NusB is a bacterial transcription antitermination protein, and the version targeted here comes from Mycoplasma. The site is a largely helical surface near its N-terminus, together with adjoining loop residues.

Target sequence: MSQTKSRMNVINVIYIAELTGEELTKFNIREDYDLSENELKALDWIIEKNLLLKKLITKFTKDSWKWERIAPLERAMLIFGAFELSFRDKKIVINEIVILAKKYIYEESYKFINAILDKVADYYESKKQN

Starting binder, a 119-residue nanobody: QVQLVESGGGLVQPGGSLRLSCAASGFTISTYAMYWVRQAPGKGPEWLSHMTKSGSTIKYTDSVKGRFTISRDNAKNTLYLQMNSLKPDDTAVYYCVAIRLIATLEYYWGQGTQVTVSS

Predicted complex (target, then binder):
Amino acid sequence: MSQTKSRMNVINVIYIAELTGEELTKFNIREDYDLSENELKALDWIIEKNLLLKKLITKFTKDSWKWERIAPLERAMLIFGAFELSFRDKKIVINEIVILAKKYIYEESYKFINAILDKVADYYESKKQN
Amino acid sequence: QVQLVESGGGLVQPGGSLRLSCAASGFTISTYAMYWVRQAPGKGPEWLSHMTKSGSTIKYTDSVKGRFTISRDNAKNTLYLQMNSLKPDDTAVYYCVAIRLIATLEYYWGQGTQVTVSS
Repeated sequence: MSQTKSRMNVINVIYIAELTGEELTKFNIREDYDLSENELKALDWIIEKNLLLKKLITKFTKDSWKWERIAPLERAMLIFGAFELSFRDKKIVINEIVILAKKYIYEESYKFINAILDKVADYYESKKQN
Repeated sequence: QVQLVESGGGLVQPGGSLRLSCAASGFTISTYAMYWVRQAPGKGPEWLSHMTKSGSTIKYTDSVKGRFTISRDNAKNTLYLQMNSLKPDDTAVYYCVAIRLIATLEYYWGQGTQVTVSS
């Protein structure tokens, strides 16, 4: 319960940034939002690796699915999912993100999110074997 | 019915000024963070400015700092953007956005007002 809410709190901060075009900074998240210490730590890492996370996600989108055409909430869930997959079990992360996607966006969109995050997880797994 | 309506756009010469208004109906802006975002032809949306619900934090993107001023009047339920020293690169449709994060994300987006800066 509190873990799911904490995920959504972080996702919503990313969502606002994607919706408005505002660049997140470590300073802005502390000024603009009332976040827990763990939520701030997660966002610090997401901010630091933002370009890498977006690059990784777009590696697995089809040519017709440019980043700008992905809805802001879907982008936020993909960014958070890709971050969490770097250190947390694939089944846990994908299941939790799909639950949130089904709750807050159209049902077909959760399939897109699931497919992309599955490929990101496979990518991380291939890197570990090296 | 919830609505945000921007006004005050138009054609202006470089170096000129415009004041945009964003009137809200169906809700009160006093509990929302308020944003100005613009979109030029063929480009993605660009965040310009926002202020927190209390007004204690006001931020601007670098390209408009010192030229644009965001303000709100809660009694009139209206957000403003004062735009000075306008440049051709400021040509865009300007949108106001109200955002509130309580249990879930609530946001309302206006229909936009055109600003054209041309000699």

Residues are numbered sequentially along each chain, with no antibody numbering scheme. However plausible they look, all structures and binding effects here are computed, not measured. Each mutant is made from, and compared with, the current lead: the best design so far, initially the starting nanobody.

## Y35S

Tyr35, in the binder's CDR1, rests against the target's Thr20. True or false: Y35S is predicted to favor binding.

Result: False; it is predicted to disfavor binding strongly, and is dropped. No reliable bound arrangement emerges. Serine is probably too small and polar to replace the ring against Thr20.

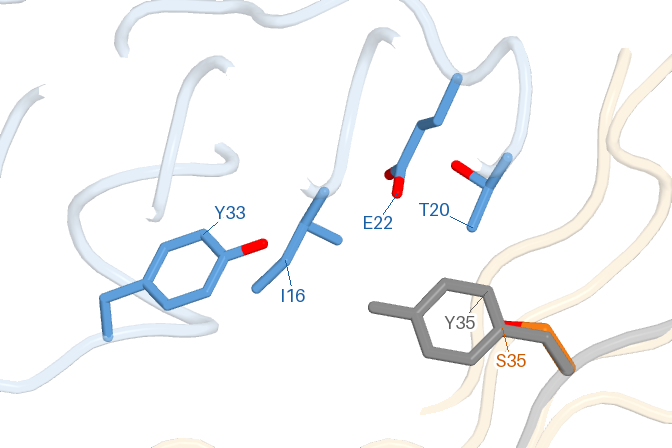
Y35S overlaid on the lead's pose, with the old side chain gray, the new one orange, and target residues Ile16, Thr20, Glu22 and Tyr33 blue. The close-ups each come from a single predicted structure, whose polar contacts are dashed; a bond that most other predictions lack is treated as absent in the text.

## L105P

Leu105 in CDR3 nestles among the target's Asn12, Tyr15 and Ile16. Is L105P a stronger or weaker predicted binder than the current lead?

Result: A far weaker one in the prediction, so leucine stays. The mutant cannot be placed with confidence. Proline likely sacrifices leucine's reach onto the helix, and may distort the loop too.

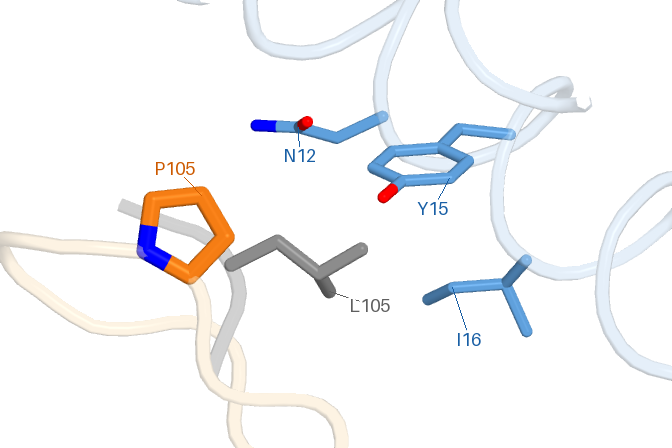
L105P overlaid on the lead's pose, beside target Asn12, Tyr15 and Ile16.

## Y107A

Tyr107 in CDR3 leans on the target's Leu19. If Y107A goes in, what happens to binding?

Result: Predicted binding decreases, and the lead stands. Alanine hardly reaches Leu19, and CDR2 contacts shift, with binder Lys59 losing its hydrogen bond to target Asn28. Uncovering the hydrophobic Leu19 is the likely cost.

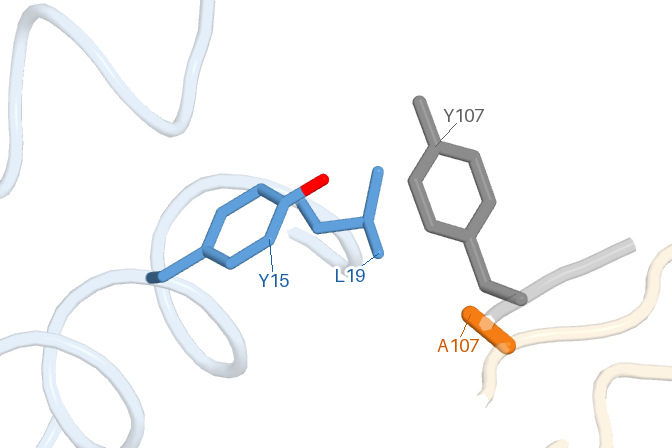
Y107A with target Tyr15 and Leu19.

## T52S

Thr52 in CDR2 only grazes the target's Asp32. True or false: T52S is expected to favor binding.

Result: True. Predicted binding improves, and this mutant becomes the current lead. Ser52 sits against target Glu31 and hydrogen-bonds to it, while binder Val37 loses its contact with target Thr20 and binder Lys59 its bond to target Asn28. Shedding threonine's methyl group may let the loop settle closer to Glu31.

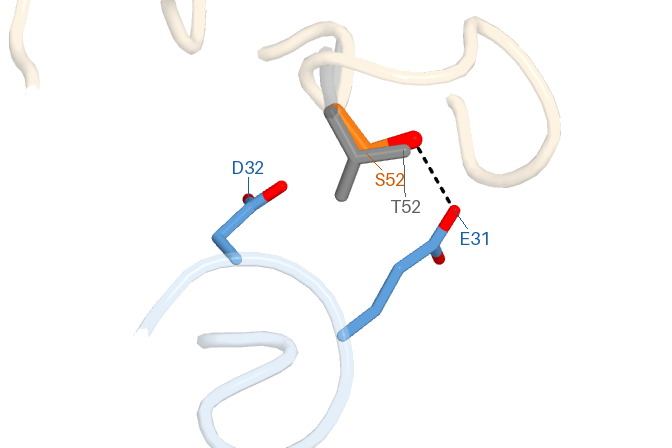
T52S with target Glu31 and Asp32, the previous binder overlaid on the new pose.

## A103T

Ala103 in CDR3 hydrogen-bonds through its backbone to the target's Lys5. Which better describes A103T: a stronger predicted binder, or a weaker one?

Result: Neither; it is modelled as about equivalent and is not kept. The bond survives, as suits an interaction that needs no side chain. A new contact between binder Ala33 and target Asp32 brings no evident benefit.

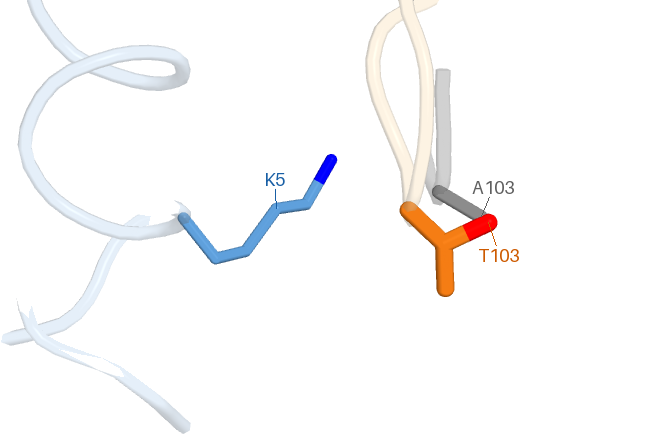
A103T with target Lys5.

## S54Y

Ser54 in CDR2 hydrogen-bonds to the target's Glu31. What does introducing S54Y do to binding?

Result: Predicted binding stays about level, and serine remains. Tyrosine gives up the bond and merely brushes Glu31. That bond appears dispensable, perhaps because neighbors such as binder Ser52 also engage the carboxylate.

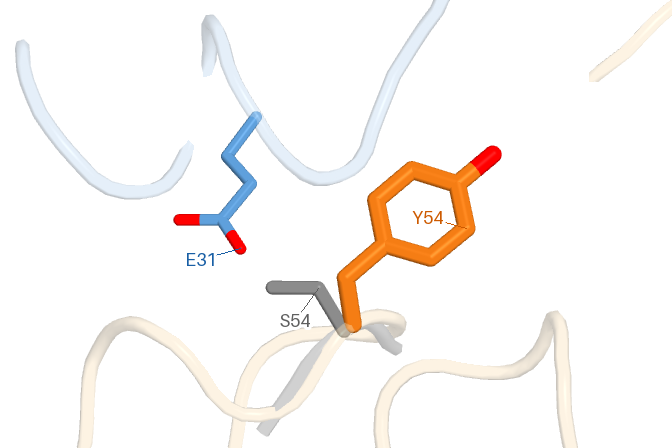
S54Y with target Glu31.

## Y35S/S54R

In the current lead, Tyr35 touches target Thr20 and hydrogen-bonds to target Tyr33, while Ser54 bonds to target Glu31. True or false: Y35S/S54R should favor binding.

Result: False; computed binding is far worse, and the pair is discarded. There is no dependable complex to inspect. Y35S was very damaging alone and could explain the loss, leaving the effect of S54R unknown.

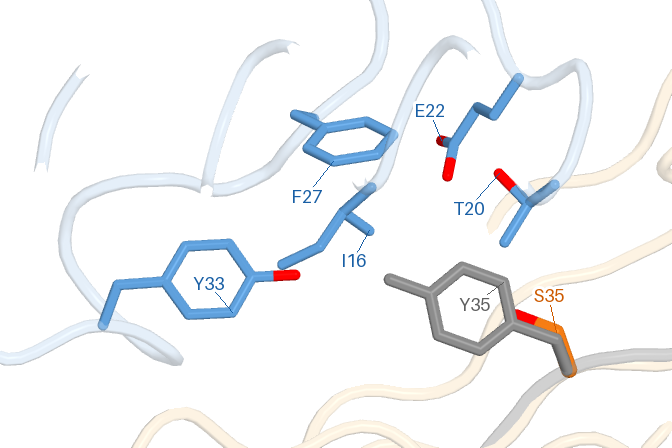
Y35S from the double mutant, overlaid on the lead's pose near target Thr20, Glu22 and Tyr33.

## K53Y

Lys53 in CDR2 lies against the target's Asp32 and bonds to it through its own backbone. Does K53Y make a stronger or a weaker binder?

Result: A much weaker one is predicted, so the lead is unchanged. The mutant finds no convincing placement. A rigid, neutral ring may suit this acidic stretch poorly compared with a flexible, positive chain.

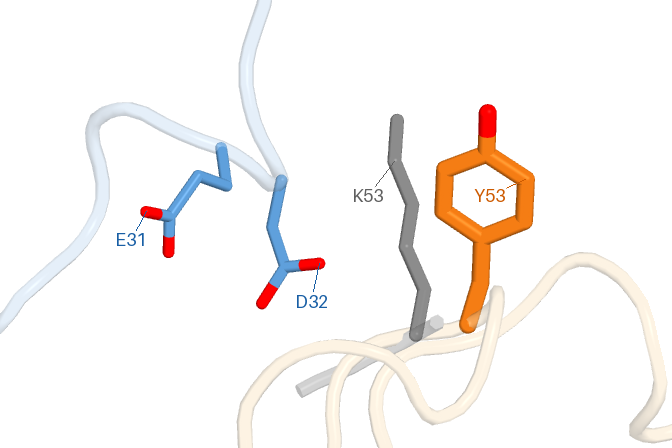
K53Y with target Glu31 and Asp32.

## Y35L

Binder Tyr35 offers both packing against target Thr20 and a hydrogen bond to target Tyr33. With Y35L, what happens to binding?

Result: Predicted binding holds roughly steady, and tyrosine stays. Leucine loses the bond but keeps the Thr20 contact, and new contacts appear elsewhere, including a backbone bond from binder Leu101 to target Asp34. Hydrophobic bulk seems to matter more here than the hydroxyl.

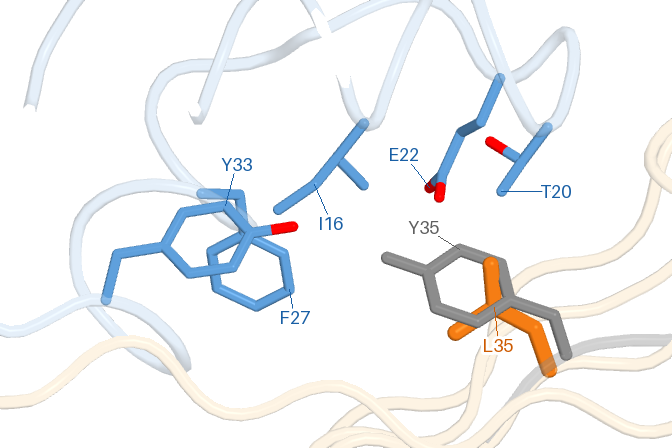
Y35L among target Ile16, Thr20, Glu22, Phe27 and Tyr33.

## Y35T

Y35T replaces the same tyrosine, the partner of target Thr20 and Tyr33, with a short, branched residue. True or false: this favors modelled binding.

Result: False; predicted binding weakens, and the mutation is left behind. Thr35 makes no lasting target contact, although binder Trp47 gains a hydrogen bond to target Glu22. Threonine is probably too short to span a gap that leucine and tyrosine can bridge.

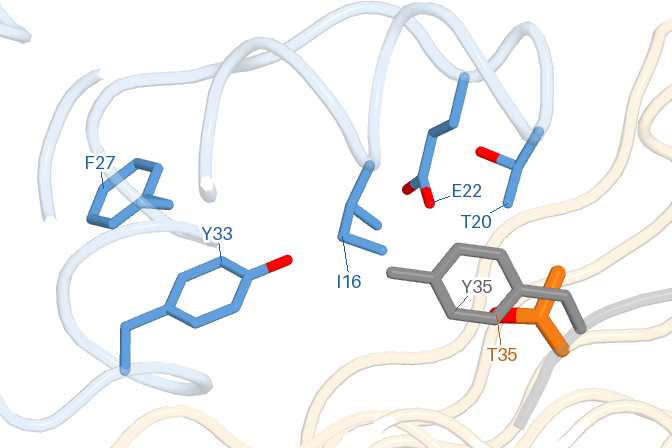
Y35T among target Ile16, Thr20, Glu22, Phe27 and Tyr33.

## K53R/I102S

Binder Lys53 contacts target Asp32, whereas Ile102 in CDR3 has no consistent partner on the target. Is K53R/I102S a stronger binder than the current lead, or a weaker one?

Result: A stronger one by prediction, and both mutations are carried forward. Arg53 keeps the backbone bond to target Asp32, hydrogen-bonds to the target backbone at Glu31 and Asp32, and forms a salt bridge with Asp34. Binder His50 gains a bond to target Asn28, while Ser102 remains unengaged. Arginine's long reach and rich hydrogen bonding offer a plausible explanation, but neither mutation is tested alone, so the credit cannot be assigned.

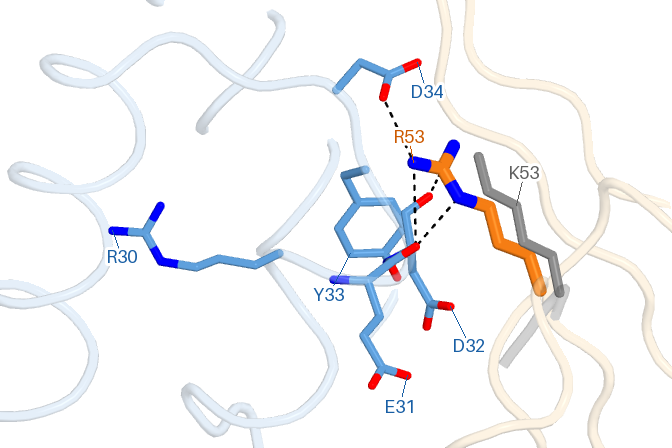
K53R with target Arg30, Glu31, Asp32, Tyr33 and Asp34.

## E106S

Glu106 in CDR3 makes no persistent contact with NusB. How does binding respond to E106S?

Result: Computed binding stays put, and glutamate is retained. Serine finds no partner either, though binder Leu101 now meets target Ile16. This side chain probably contributes little to the interface.

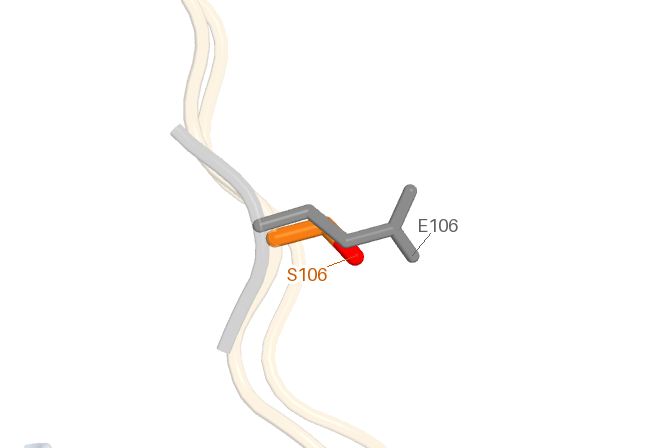
E106S, with no target residue near enough to draw.

## S52A

Binder Ser52 hydrogen-bonds to target Glu31. True or false: removing its hydroxyl with S52A would favor binding.

Result: False; predicted binding is essentially unaffected, and serine stays. Alanine still touches Glu31, and binder Lys59 picks up target Phe27. The earlier gain from T52S may therefore owe more to a small, unbranched side chain than to the hydrogen bond.

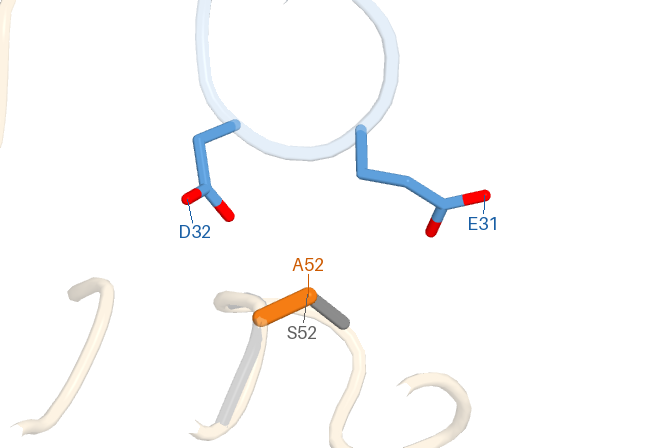
S52A with target Glu31 and Asp32.

## H50V

His50 in CDR2 hydrogen-bonds to the target's Glu22, Asn28 and Asp32. Which describes H50V: a stronger predicted binder, or a weaker one?

Result: A far weaker one as modelled, so histidine remains. Valine only rests against Glu22. Nearby contacts rearrange, and binder Arg53 loses its backbone bond to target Asp32. Histidine likely ties together polar groups that a nonpolar side chain cannot satisfy.

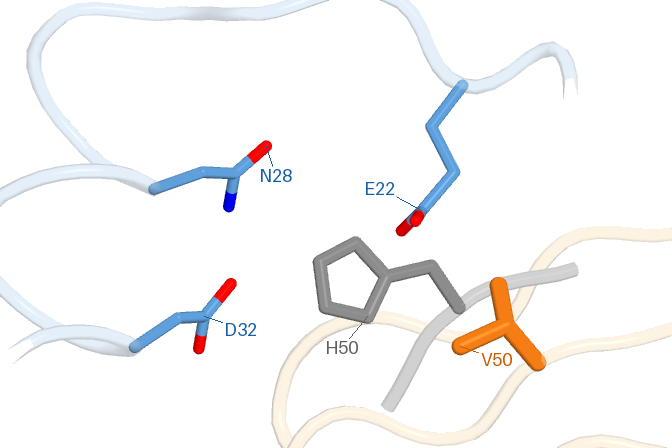
H50V with target Glu22, Asn28 and Asp32.

## A103E

Binder Ala103 holds target Lys5 through a backbone bond. If A103E puts a negative charge there, what happens to binding?

Result: Predicted binding is about the same, and the lead stands. The backbone bond persists and binder Trp109 gains contact with target Leu19, but no salt bridge to Lys5 appears. As with threonine, the backbone seems to do the work.

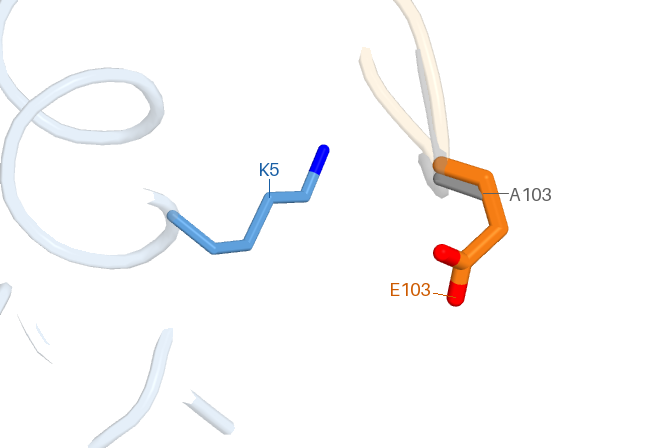
A103E with target Lys5.

## L105H

Binder Leu105 still sits against target Asn12, Tyr15 and Ile16. True or false: L105H is expected to favor binding.

Result: False; predicted binding falls sharply, and leucine is kept. No trustworthy binding geometry emerges. Histidine lacks proline's backbone restrictions yet also fares badly, suggesting that leucine's nonpolar shape is what this patch needs.

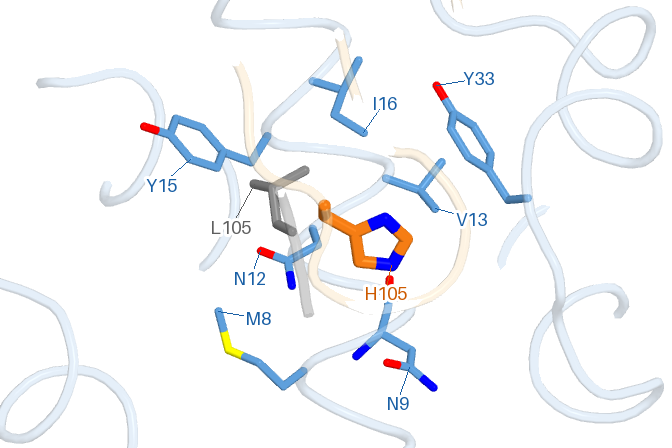
L105H overlaid on the lead's pose, with target residues including Asn12, Tyr15 and Ile16.

## Y107M

In the current lead, Tyr107 touches target Tyr15 and Leu19 and hydrogen-bonds to the former. Is Y107M a stronger binder or a weaker one?

Result: It is predicted to be stronger, and becomes the current lead. Met107 keeps only the Leu19 contact. Binder Trp47 moves from target Gly21 and Glu22 onto Leu19 and Thr20, bonding to the Leu19 backbone, while binder His50 loses its bond to target Asn28. Flexible methionine may cover Leu19, as alanine cannot, while letting the interface settle more comfortably.

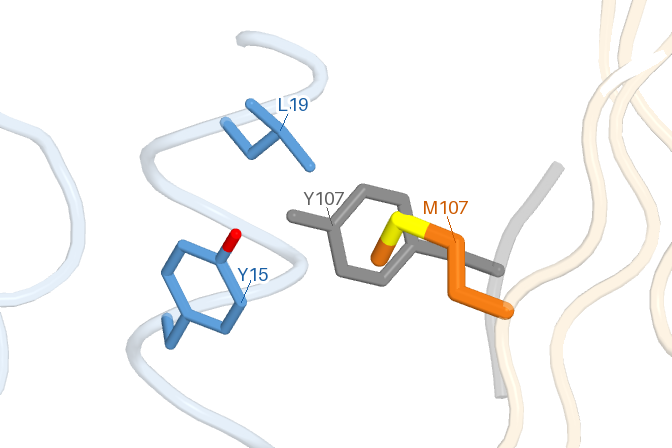
Y107M with target Tyr15 and Leu19.

## S56T

Ser56 in CDR2 hydrogen-bonds to target Glu31. What happens to binding with S56T?

Result: Expected binding is much the same, and the mutation is not adopted. Threonine's hydroxyl makes the same bond, and its extra methyl group apparently has room.

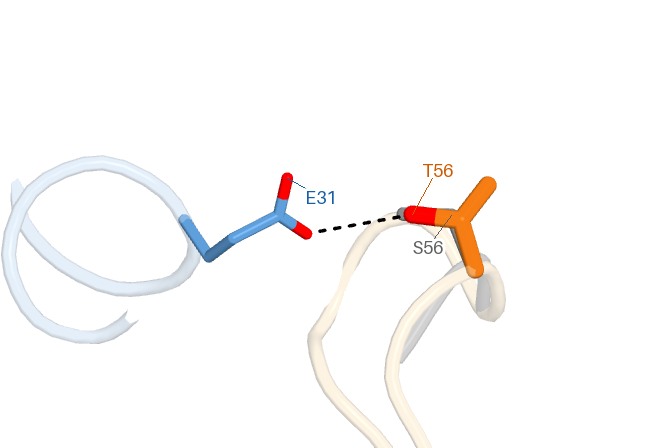
S56T with target Glu31.

## The final design

The best design overall is T52S/K53R/I102S/Y107M. It is predicted to bind far better than the starting nanobody, with a confidently modelled interface.

Final sequence: QVQLVESGGGLVQPGGSLRLSCAASGFTISTYAMYWVRQAPGKGPEWLSHMSRSGSTIKYTDSVKGRFTISRDNAKNTLYLQMNSLKPDDTAVYYCVAIRLSATLEMYWGQGTQVTVSS

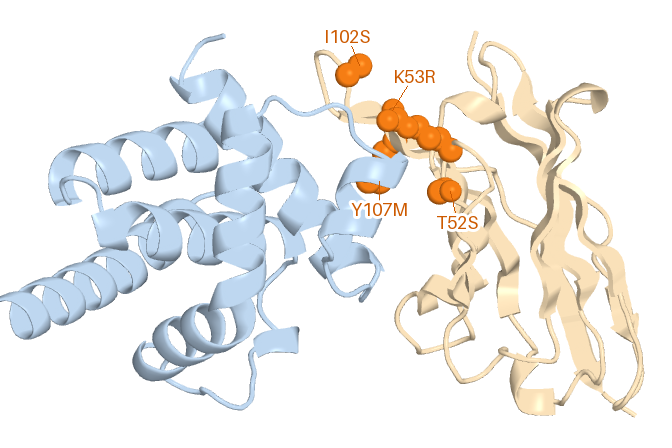
The whole final complex, with NusB pale blue, the nanobody pale orange, and side chains that differ from the start as orange spheres.

## What NusB wants from a binder

Along the target's helix from Asn12 to Thr20, the predictions favor substantial hydrophobic side chains. That means leucine at binder position 105, methionine at 107 against target Leu19, and tyrosine or leucine at 35 against target Thr20. Binder Trp47, Ile99 and Leu101 also contact this helix, though no mutant tests them.

Around the target's acidic Glu22, Glu31, Asp32 and Asp34, the predictions favor hydrogen-bond donors and positive charge from CDR2. Histidine suits binder position 50, serine or alanine suits 52, and a long basic residue suits 53, with the caveat that arginine's gain is seen only alongside I102S. Positions 54, 56, 103 and 106 tolerate the single mutations tried.

The changes to avoid, as predicted, are short polar residues at 35, alanine at 107, proline or histidine at 105, valine at 50 and tyrosine at 53.